Interviewer: What is the target?

Designer: The alpha subunit of prefoldin, a chaperone, from an unclassified Cenarchaeum. The site is a helical surface formed by stretches near either end of the chain.

Interviewer: The target's sequence is: MSEEGAKLQYEKMQLERILVDVRKQELDVRTYITGAHSTIRAITAIKNGESSSSMISLGAGVMVKANIQTDSTLLMFVGGETAIEMSIDTATSYLETQISEKNATLNNIVAFQKNATDRLNFVNDSLNKLIESEGHSSGN

The starting antibody Fv is: VH: QVQLQESGPGLVKPSQTLSLTCTVSGYSSDFIIYWNWIRQHPGKGLEWIGYILLDGTTSYNPSLKSRVTISRDTSKNQFSLKLSSVTAADTAVYYCARMDVFDSYWGQGTLVTVSS VL: DVVMTQSPLSLPVTLGQPASISCRSSQSIENDEGLSSLEWFQQRPGQSPRLLIYGASNRASGVPDRFSGSGSGTDFTLKISRVEAEDVGVYYCYQSDIFPPTFGQGTKLEIK

Predicted complex (target, then binder):
């Protein structure tokens, strides 16, 4: 294998590893955003008094019916095993801020994915041309 | 063209939290997806501390995981290291670094001494 | 953790003579296609580390061709064909195939 071919193959392998990582990061961010939007809808419904009854899981396939207090505070887990007691309005504002920050992160991830994919396509094309030139030796 | 610069206090008392900031300047390749912290102990070698990814996900050396927090401020092109409950064993030169496929970019390093 | 063991730890060399540094990993660091994310870094006195070799055998940009890397699996070697005064410093191997990434303990190269 030529020195150029060895460098291209190494770059291809690293780009493929990076793209797997970045696609997982993208999925995690999108999942957070979707979940945060769902949570905002749910706590807004609680605030508006839409159903005060729910089924709460106790684990091992057991559930219990519970009444949700529509004018109470929420417990928000904010990382580091830390939970903060918040009003519904404060929790909504917190989640909206998180969604905004995650959307900015998502834009960076998408831009990186495009650039890395374009580079990978270039590397693959370069490898194919190198293989073709080695396979098309002059046949006099 | 990419430049990294560490900043923060050079002296930290035992049991306190070491806090450093890395400022990234100069723009180049779009292959940047995460940022590393690495330290160098006096008379010893280099130790990888951890990195942060674009989505804010962190990865930490298991030996330090309970004491390390890495965070990012994308609006300021900065990321930071916090290491809690420090002892004299945490005295080191601290580097922020990006390790690319073909190159690496390191800050100049900042010495942090843990002493009473 | 993968332990990267360098030998020798101190390497006094006569100017113009070759030098060789060994790095041995406690586990194989090789992907399915025989490539290793094994790097060599040079740290000159008072400076930050600088990448010399990536992927075990590829020179980074701007690195003189007197530096070469070889090896696979568990055994890796950095060679300098003719040591120059500017080569004084500490050399580290580094692996990033197996989490967490780990460095060798370093080899200090000195001119006799």

How should I read your answers?

Designer: Structures and binding changes alike are computed predictions, not measurements. HC and LC mark the antibody's heavy and light chains, each numbered sequentially; unmarked residues are the target's. Each trial is compared with the baseline, the best design so far. The first baseline has no reliable pose on the target.

Interviewer: Is LC Ser36→His, in CDR-L1, bad news for binding?

Designer: Yes, the prediction is worse. Neither version docks convincingly, so contacts cannot say why. The baseline stays.

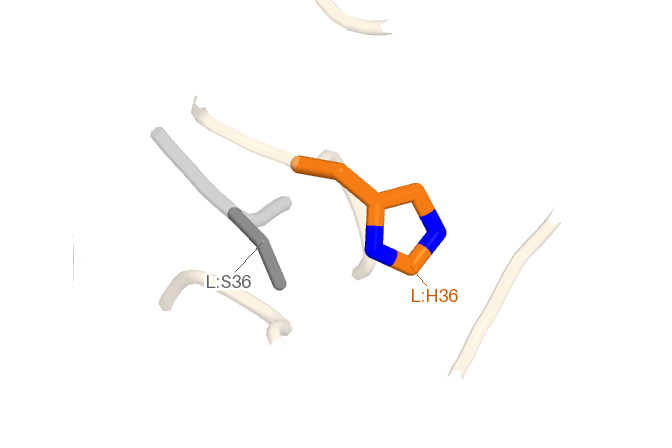
LC Ser36→His, with no target residue near enough to draw; close-ups show old side chains gray, new ones orange and target residues blue. Dashes in these pictures mark polar contacts in a single prediction; only those that persist from model to model count as bonds in the text.

Interviewer: Estimate whether HC Ile33→Asn in CDR-H1, with LC Asp97→Lys in CDR-L3, improves, impairs or maintains binding.

Designer: It likely impairs it. One change makes a hydrophobic residue polar and the other reverses a charge, but with the pose still unsettled, I cannot single out either. Both are dropped.

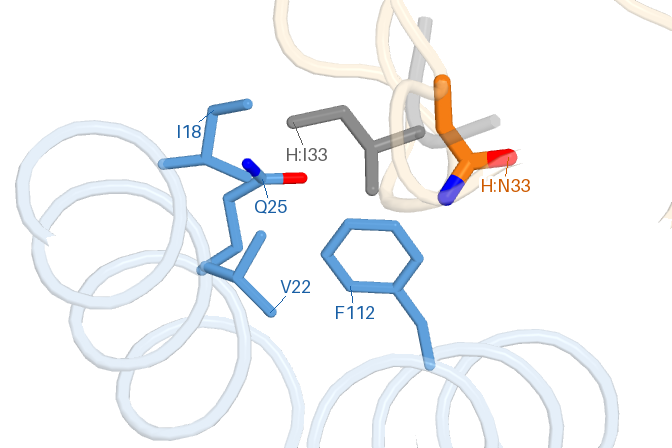
HC Ile33→Asn with target Ile18, Val22, Gln25 and Phe112.

Interviewer: Would HC Phe31→Pro, in CDR-H1, give a stronger or weaker binder?

Designer: Stronger, as predicted, and it enters the baseline. A pose emerges, with the proline lightly brushing Phe112 and Arg119. Such faint contact hardly explains the gain. Proline may stiffen the loop, or removing the bulky ring may let the helices approach.

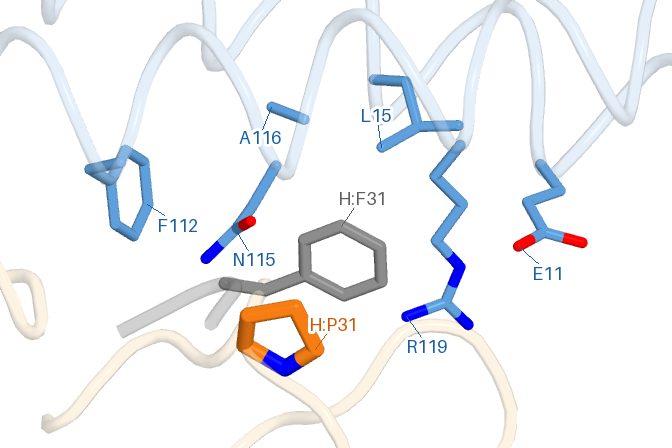
HC Phe31→Pro with target Leu15, Phe112 and Arg119.

Interviewer: I need a binder at least as good as the baseline. Does LC Asn31→Ser with LC Ser36→Ala, both in CDR-L1, clear that bar?

Designer: Yes, it roughly matches the baseline's prediction. LC Ser31 rests against Met13 as the asparagine does. LC Ser36 grazes Tyr10 and Met13, while alanine grazes only Tyr10. Small residues seem tolerated here, but a tie leaves the baseline unchanged.

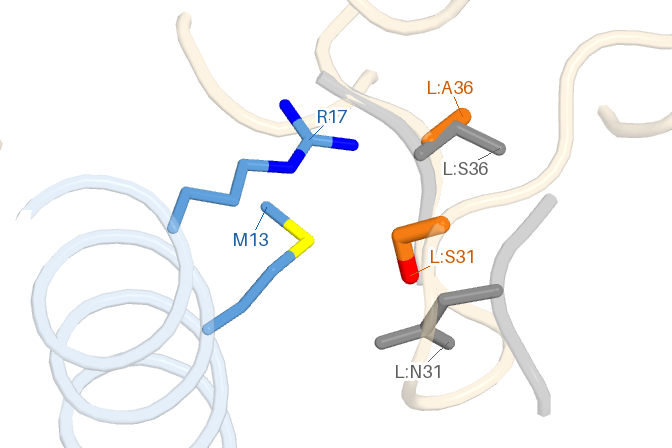
LC Asn31→Ser and LC Ser36→Ala with target Met13 and Arg17.

Interviewer: Is HC Asp30→Arg in CDR-H1, with LC Tyr54→Leu in the framework, bad news?

Designer: Yes, predicted binding falls, and the pose becomes uncertain. HC Asp30 has no lasting target contact, whereas LC Tyr54 lies against Tyr10. Losing that aromatic pairing is a plausible cause, though the charge reversal could contribute. Neither is kept.

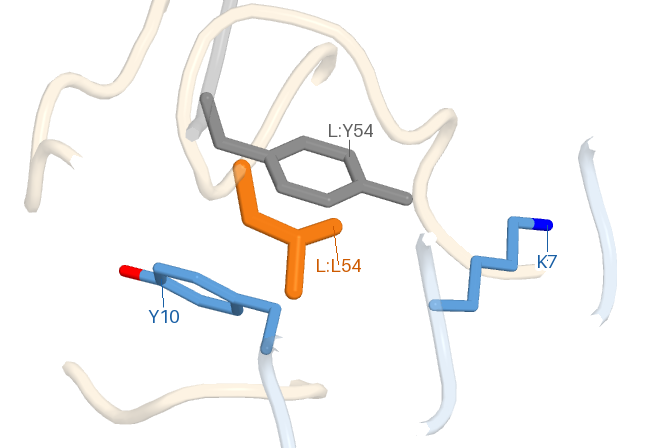
LC Tyr54→Leu with target Lys7 and Tyr10.

Interviewer: What is your estimate for LC Ser36→Tyr?

Designer: It likely impairs binding, so serine stays. Its light touch on Tyr10 and Met13 gives way to no dependable pose. Histidine and tyrosine both do worse while alanine is tolerated in a pair, suggesting little room for a ring within this loop.

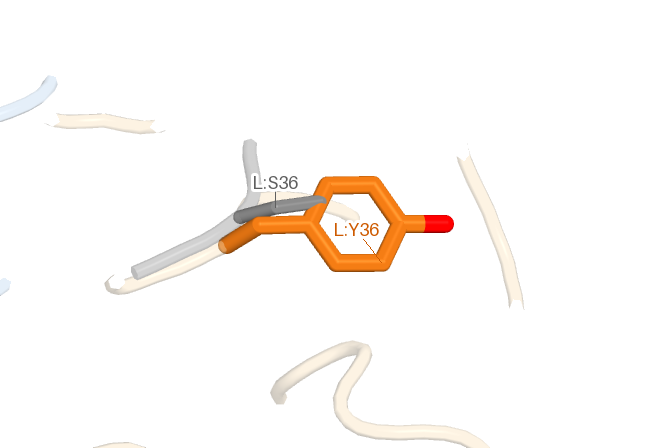
LC Ser36→Tyr, with no target residue near enough to draw.

Interviewer: With LC Gly55→Trp, in CDR-L2, is the result stronger or weaker?

Designer: Much weaker in the prediction, and it is discarded. The glycine just reaches Tyr10; with tryptophan, the model cannot place the antibody reliably. I infer that the helix passes too close to accommodate so large a side chain.

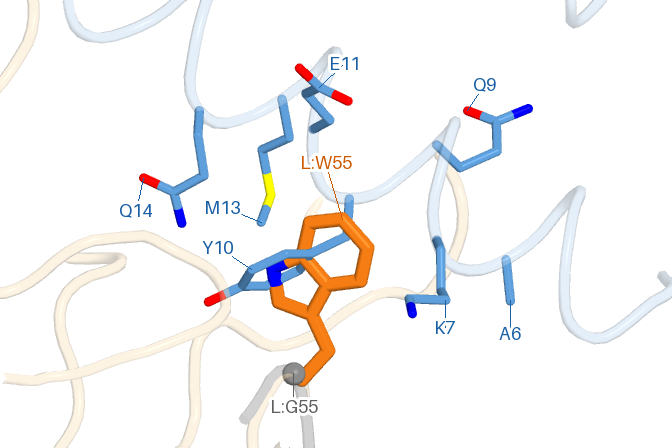
LC Gly55→Trp laid onto the baseline's pose, with target Ala6, Lys7, Tyr10 and Met13.

Interviewer: Does LC Tyr54→Lys, with LC Ser96→Asn in CDR-L3, at least equal the baseline?

Designer: No, it is predicted to fall short and is dropped. The baseline has LC Tyr54 against Tyr10 and the LC Ser96 backbone hydrogen-bonded to Arg17; the variant has no trustworthy pose. Flexible, charged lysine is probably a poor substitute for a flat ring, but the changes cannot be separated.

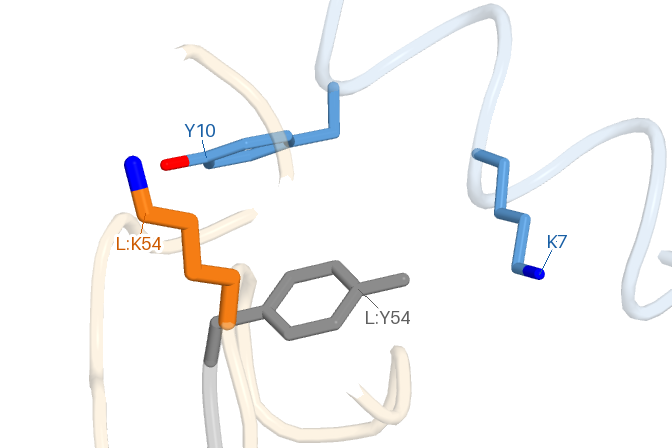
LC Tyr54→Lys with target Lys7 and Tyr10.

Interviewer: Is LC Tyr54→Phe, on its own, bad news?

Designer: Yes, it is computed to bind worse. The ring that meets Tyr10 survives, yet the pose becomes doubtful, so aromatic character alone seems insufficient. Leucine, lysine and phenylalanine all lack the hydroxyl, which may matter, although the contacts don't show how. Tyrosine stays.

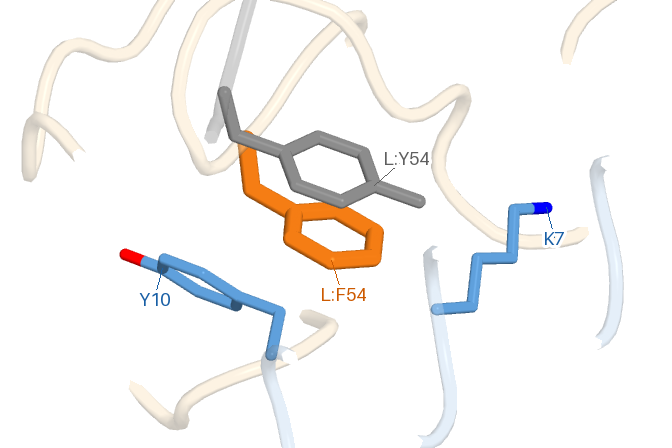
LC Tyr54→Phe with target Lys7 and Tyr10.

Interviewer: Does HC Asp55→Val, in CDR-H2, improve, impair or maintain binding?

Designer: It likely improves it, and joins the baseline. Both residues sit against Ile109 and Phe112, so the difference is probably chemical. Pressing a carboxylate onto a hydrophobic patch costs it water, whereas valine suits such a surface. The gain comes even though HC Leu54 loses contact with Phe112.

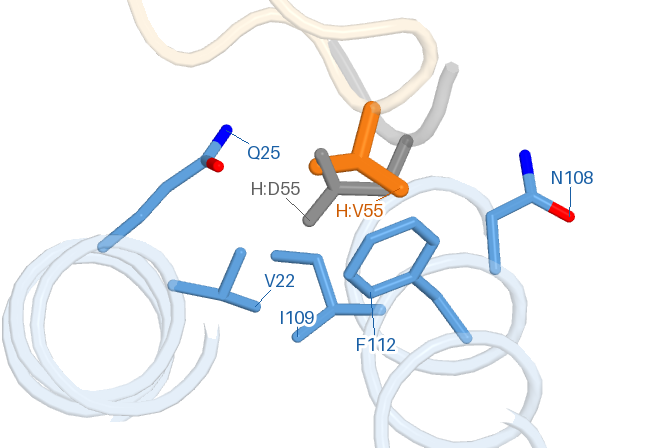
HC Asp55→Val with target Val22, Ile109 and Phe112.

Interviewer: Would you call HC Val101→Ser in CDR-H3, with LC Leu35→Tyr in CDR-L1, stronger or weaker?

Designer: Far weaker, by prediction, and neither is kept. HC Val101 nestles against Tyr10, Glu11 and Gln14, which serine only skims. LC Tyr35 keeps leucine's contacts with Gln9 and Met13 and reaches Met1.

Elsewhere, LC Ser37 loses its hydrogen bonds to Gln14 and Arg17, and LC Asp97 its salt bridge to Arg17. LC Glu39 gains contact with Tyr10, and LC Ser96 a hydrogen bond to Arg17, evidently without compensating. The serine may leave a gap, or the tyrosine may shift the light chain.

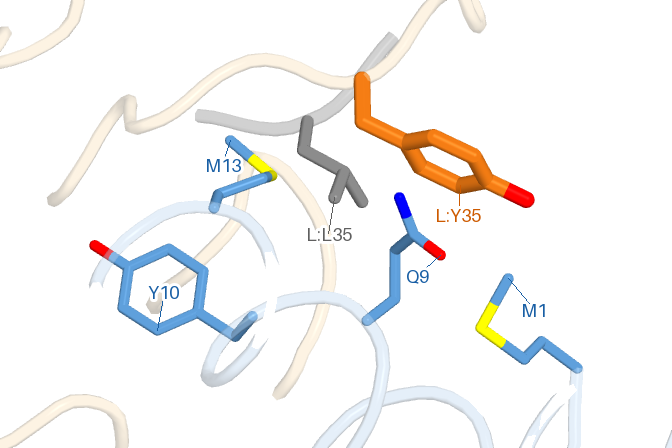
LC Leu35→Tyr with target Met1, Gln9, Tyr10 and Met13.

Interviewer: Does HC Leu53→Val in CDR-H2, with LC Ser37→Asn in CDR-L1, meet the baseline's standard?

Designer: No, the prediction falls far short, so both are dropped. HC Leu53 fits against Ile18, which the shorter valine scarcely reaches. LC Ser37 hydrogen-bonds to Gln14 and Arg17, while asparagine bonds to Tyr10 and Gln14. Thinner hydrophobic contact, a crowded polar pocket, or both could be responsible.

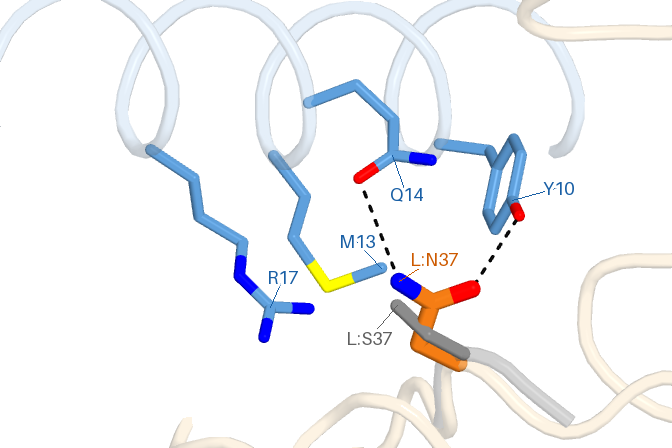
LC Ser37→Asn with target Tyr10, Met13, Gln14 and Arg17.

Interviewer: Is LC Asp97→Asn bad news for binding?

Designer: No, neither good nor bad in the prediction. The salt bridge to Arg17 gives way to glancing contact with Met13 and Arg17. The bridge apparently adds little, perhaps because water competes for both charges. The baseline keeps aspartate.

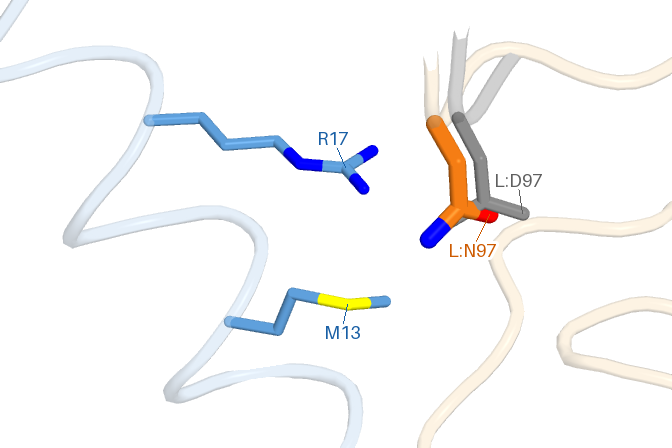
LC Asp97→Asn with target Met13 and Arg17.

Interviewer: Estimate the effect of HC Val101→Thr together with LC Asn58→Leu, in CDR-L2.

Designer: It likely improves binding, and both carry forward. Threonine, branched like valine and unlike serine, stays against Tyr10 and Glu11, though not Gln14. LC Asn58 only grazes Ala6, while leucine settles onto Ala6 and Lys7, whose long carbon chain can suit a hydrophobic partner.

That fuller fit may outweigh the hydrogen bonds lost from LC Ser37 to Gln14, LC Glu39 to Tyr10 and the LC Ser96 backbone to Arg17. Neither change is tested alone, so the credit stays with the pair.

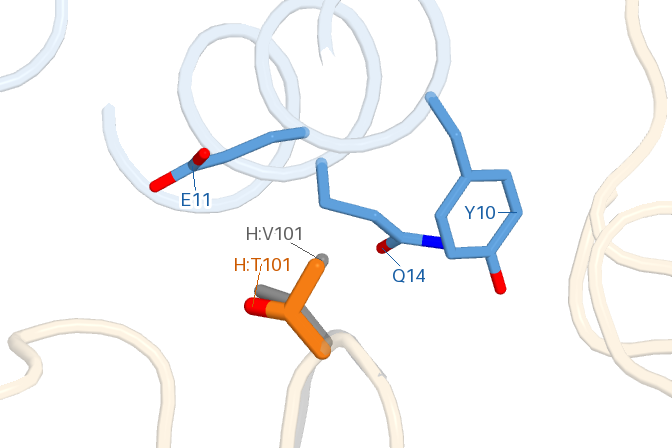
HC Val101→Thr with target Tyr10, Glu11 and Gln14.

Interviewer: Stronger or weaker with HC Thr58→Asp, in CDR-H2, and LC Asp97→Ser?

Designer: Neither; predicted binding is comparable, and the baseline stands. HC position 58 makes no consistent target contact either way. LC Ser97 trades the salt bridge for a faint touch on Arg17. The hydrogen bonds just lost return, while LC Asn31 leaves Met13. These polar links seem to rearrange with little net effect.

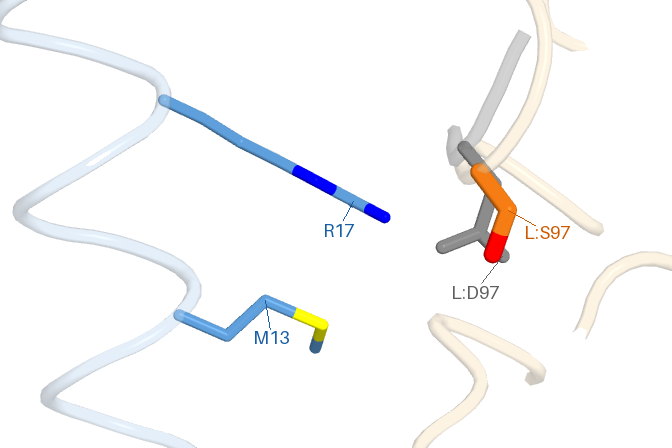
LC Asp97→Ser with target Met13 and Arg17.

Interviewer: Does HC Ile32→Val in CDR-H1, with LC Leu35→Val, clear the baseline's bar?

Designer: Yes, it is predicted to surpass it and becomes the baseline. HC Val32 keeps isoleucine's contacts with Gln14 and Leu15 and adds Ile18. LC Val35 keeps Gln9 and Met13 and adds Tyr10.

HC Pro31 now meets Leu15, and HC Val55 reaches Val22 and hydrogen-bonds through its backbone to Gln25, although HC Thr57 no longer leans on Gln25. Smaller side chains touching more suggests the loops seat closer, but I cannot divide the credit.

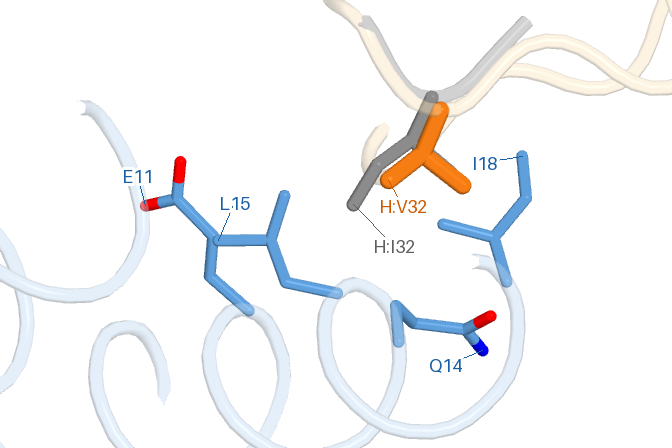
HC Ile32→Val with target Gln14, Leu15 and Ile18.

Interviewer: Is LC Ser37→Ala with LC Asp97→Ser bad news?

Designer: No, the prediction is about level, and the baseline stays. LC Ala37 gives up hydrogen bonds to Gln14 and Arg17 and rests on Met13. LC Ser97 again just brushes Arg17. The LC Ser96 backbone picks up Arg17, and LC Asn31 leaves Met13. Since alanine is tolerated here, small size may matter more at LC position 37 than hydrogen bonding.

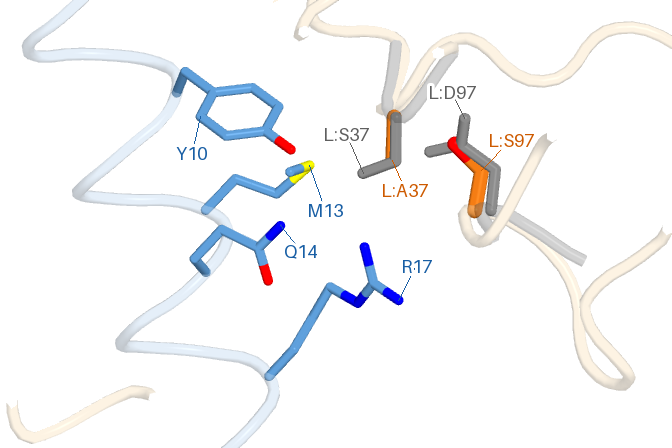
LC Ser37→Ala and LC Asp97→Ser with target Tyr10, Met13, Gln14 and Arg17.

Interviewer: Which design is best overall?

Designer: The one carrying HC Phe31→Pro, HC Ile32→Val, HC Asp55→Val, HC Val101→Thr, LC Leu35→Val and LC Asn58→Leu. It is predicted to bind far better than the start, though its interface is only moderately certain.

Its sequence is: VH: QVQLQESGPGLVKPSQTLSLTCTVSGYSSDPVIYWNWIRQHPGKGLEWIGYILLVGTTSYNPSLKSRVTISRDTSKNQFSLKLSSVTAADTAVYYCARMDTFDSYWGQGTLVTVSS VL: DVVMTQSPLSLPVTLGQPASISCRSSQSIENDEGVSSLEWFQQRPGQSPRLLIYGASLRASGVPDRFSGSGSGTDFTLKISRVEAEDVGVYYCYQSDIFPPTFGQGTKLEIK

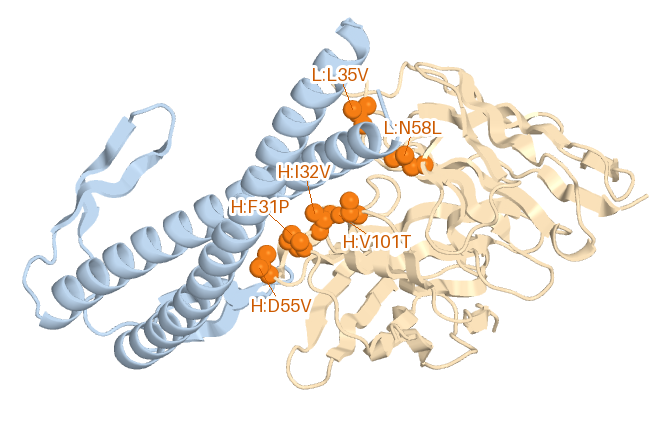
The whole final complex, target pale blue and binder pale orange, with side chains that differ from the start as orange spheres.

Interviewer: What does this target want from a binder?

Designer: The predictions favor compact, mostly nonpolar side chains against its helices. The best-supported choices, each tested alone, are HC Pro31, beside Leu15, Ala116 and Arg119, and HC Val55, on Val22, Ile109 and Phe112. Between them, HC Val32, HC Tyr34 and HC Leu53 cover Ile18.

Around Tyr10, they favor tyrosine at LC 54, a branched residue at HC 101 and valine at LC 35, with LC Leu58 on Ala6 and Lys7. The last three rest on paired changes.

Polar contacts complete the modelled interface. HC Tyr51 bonds to Asp21, HC Thr57 to Gln25 and LC Glu33 to Lys12, all untested. The side-chain bonds from LC Ser37 and LC Asp97 appear replaceable.

The predictions argue against rings at LC 36, bulk at LC Gly55, replacing LC Tyr54, and a negative charge at HC 55. More tentatively, avoid enlarging LC positions 35 and 37 or shortening HC Leu53.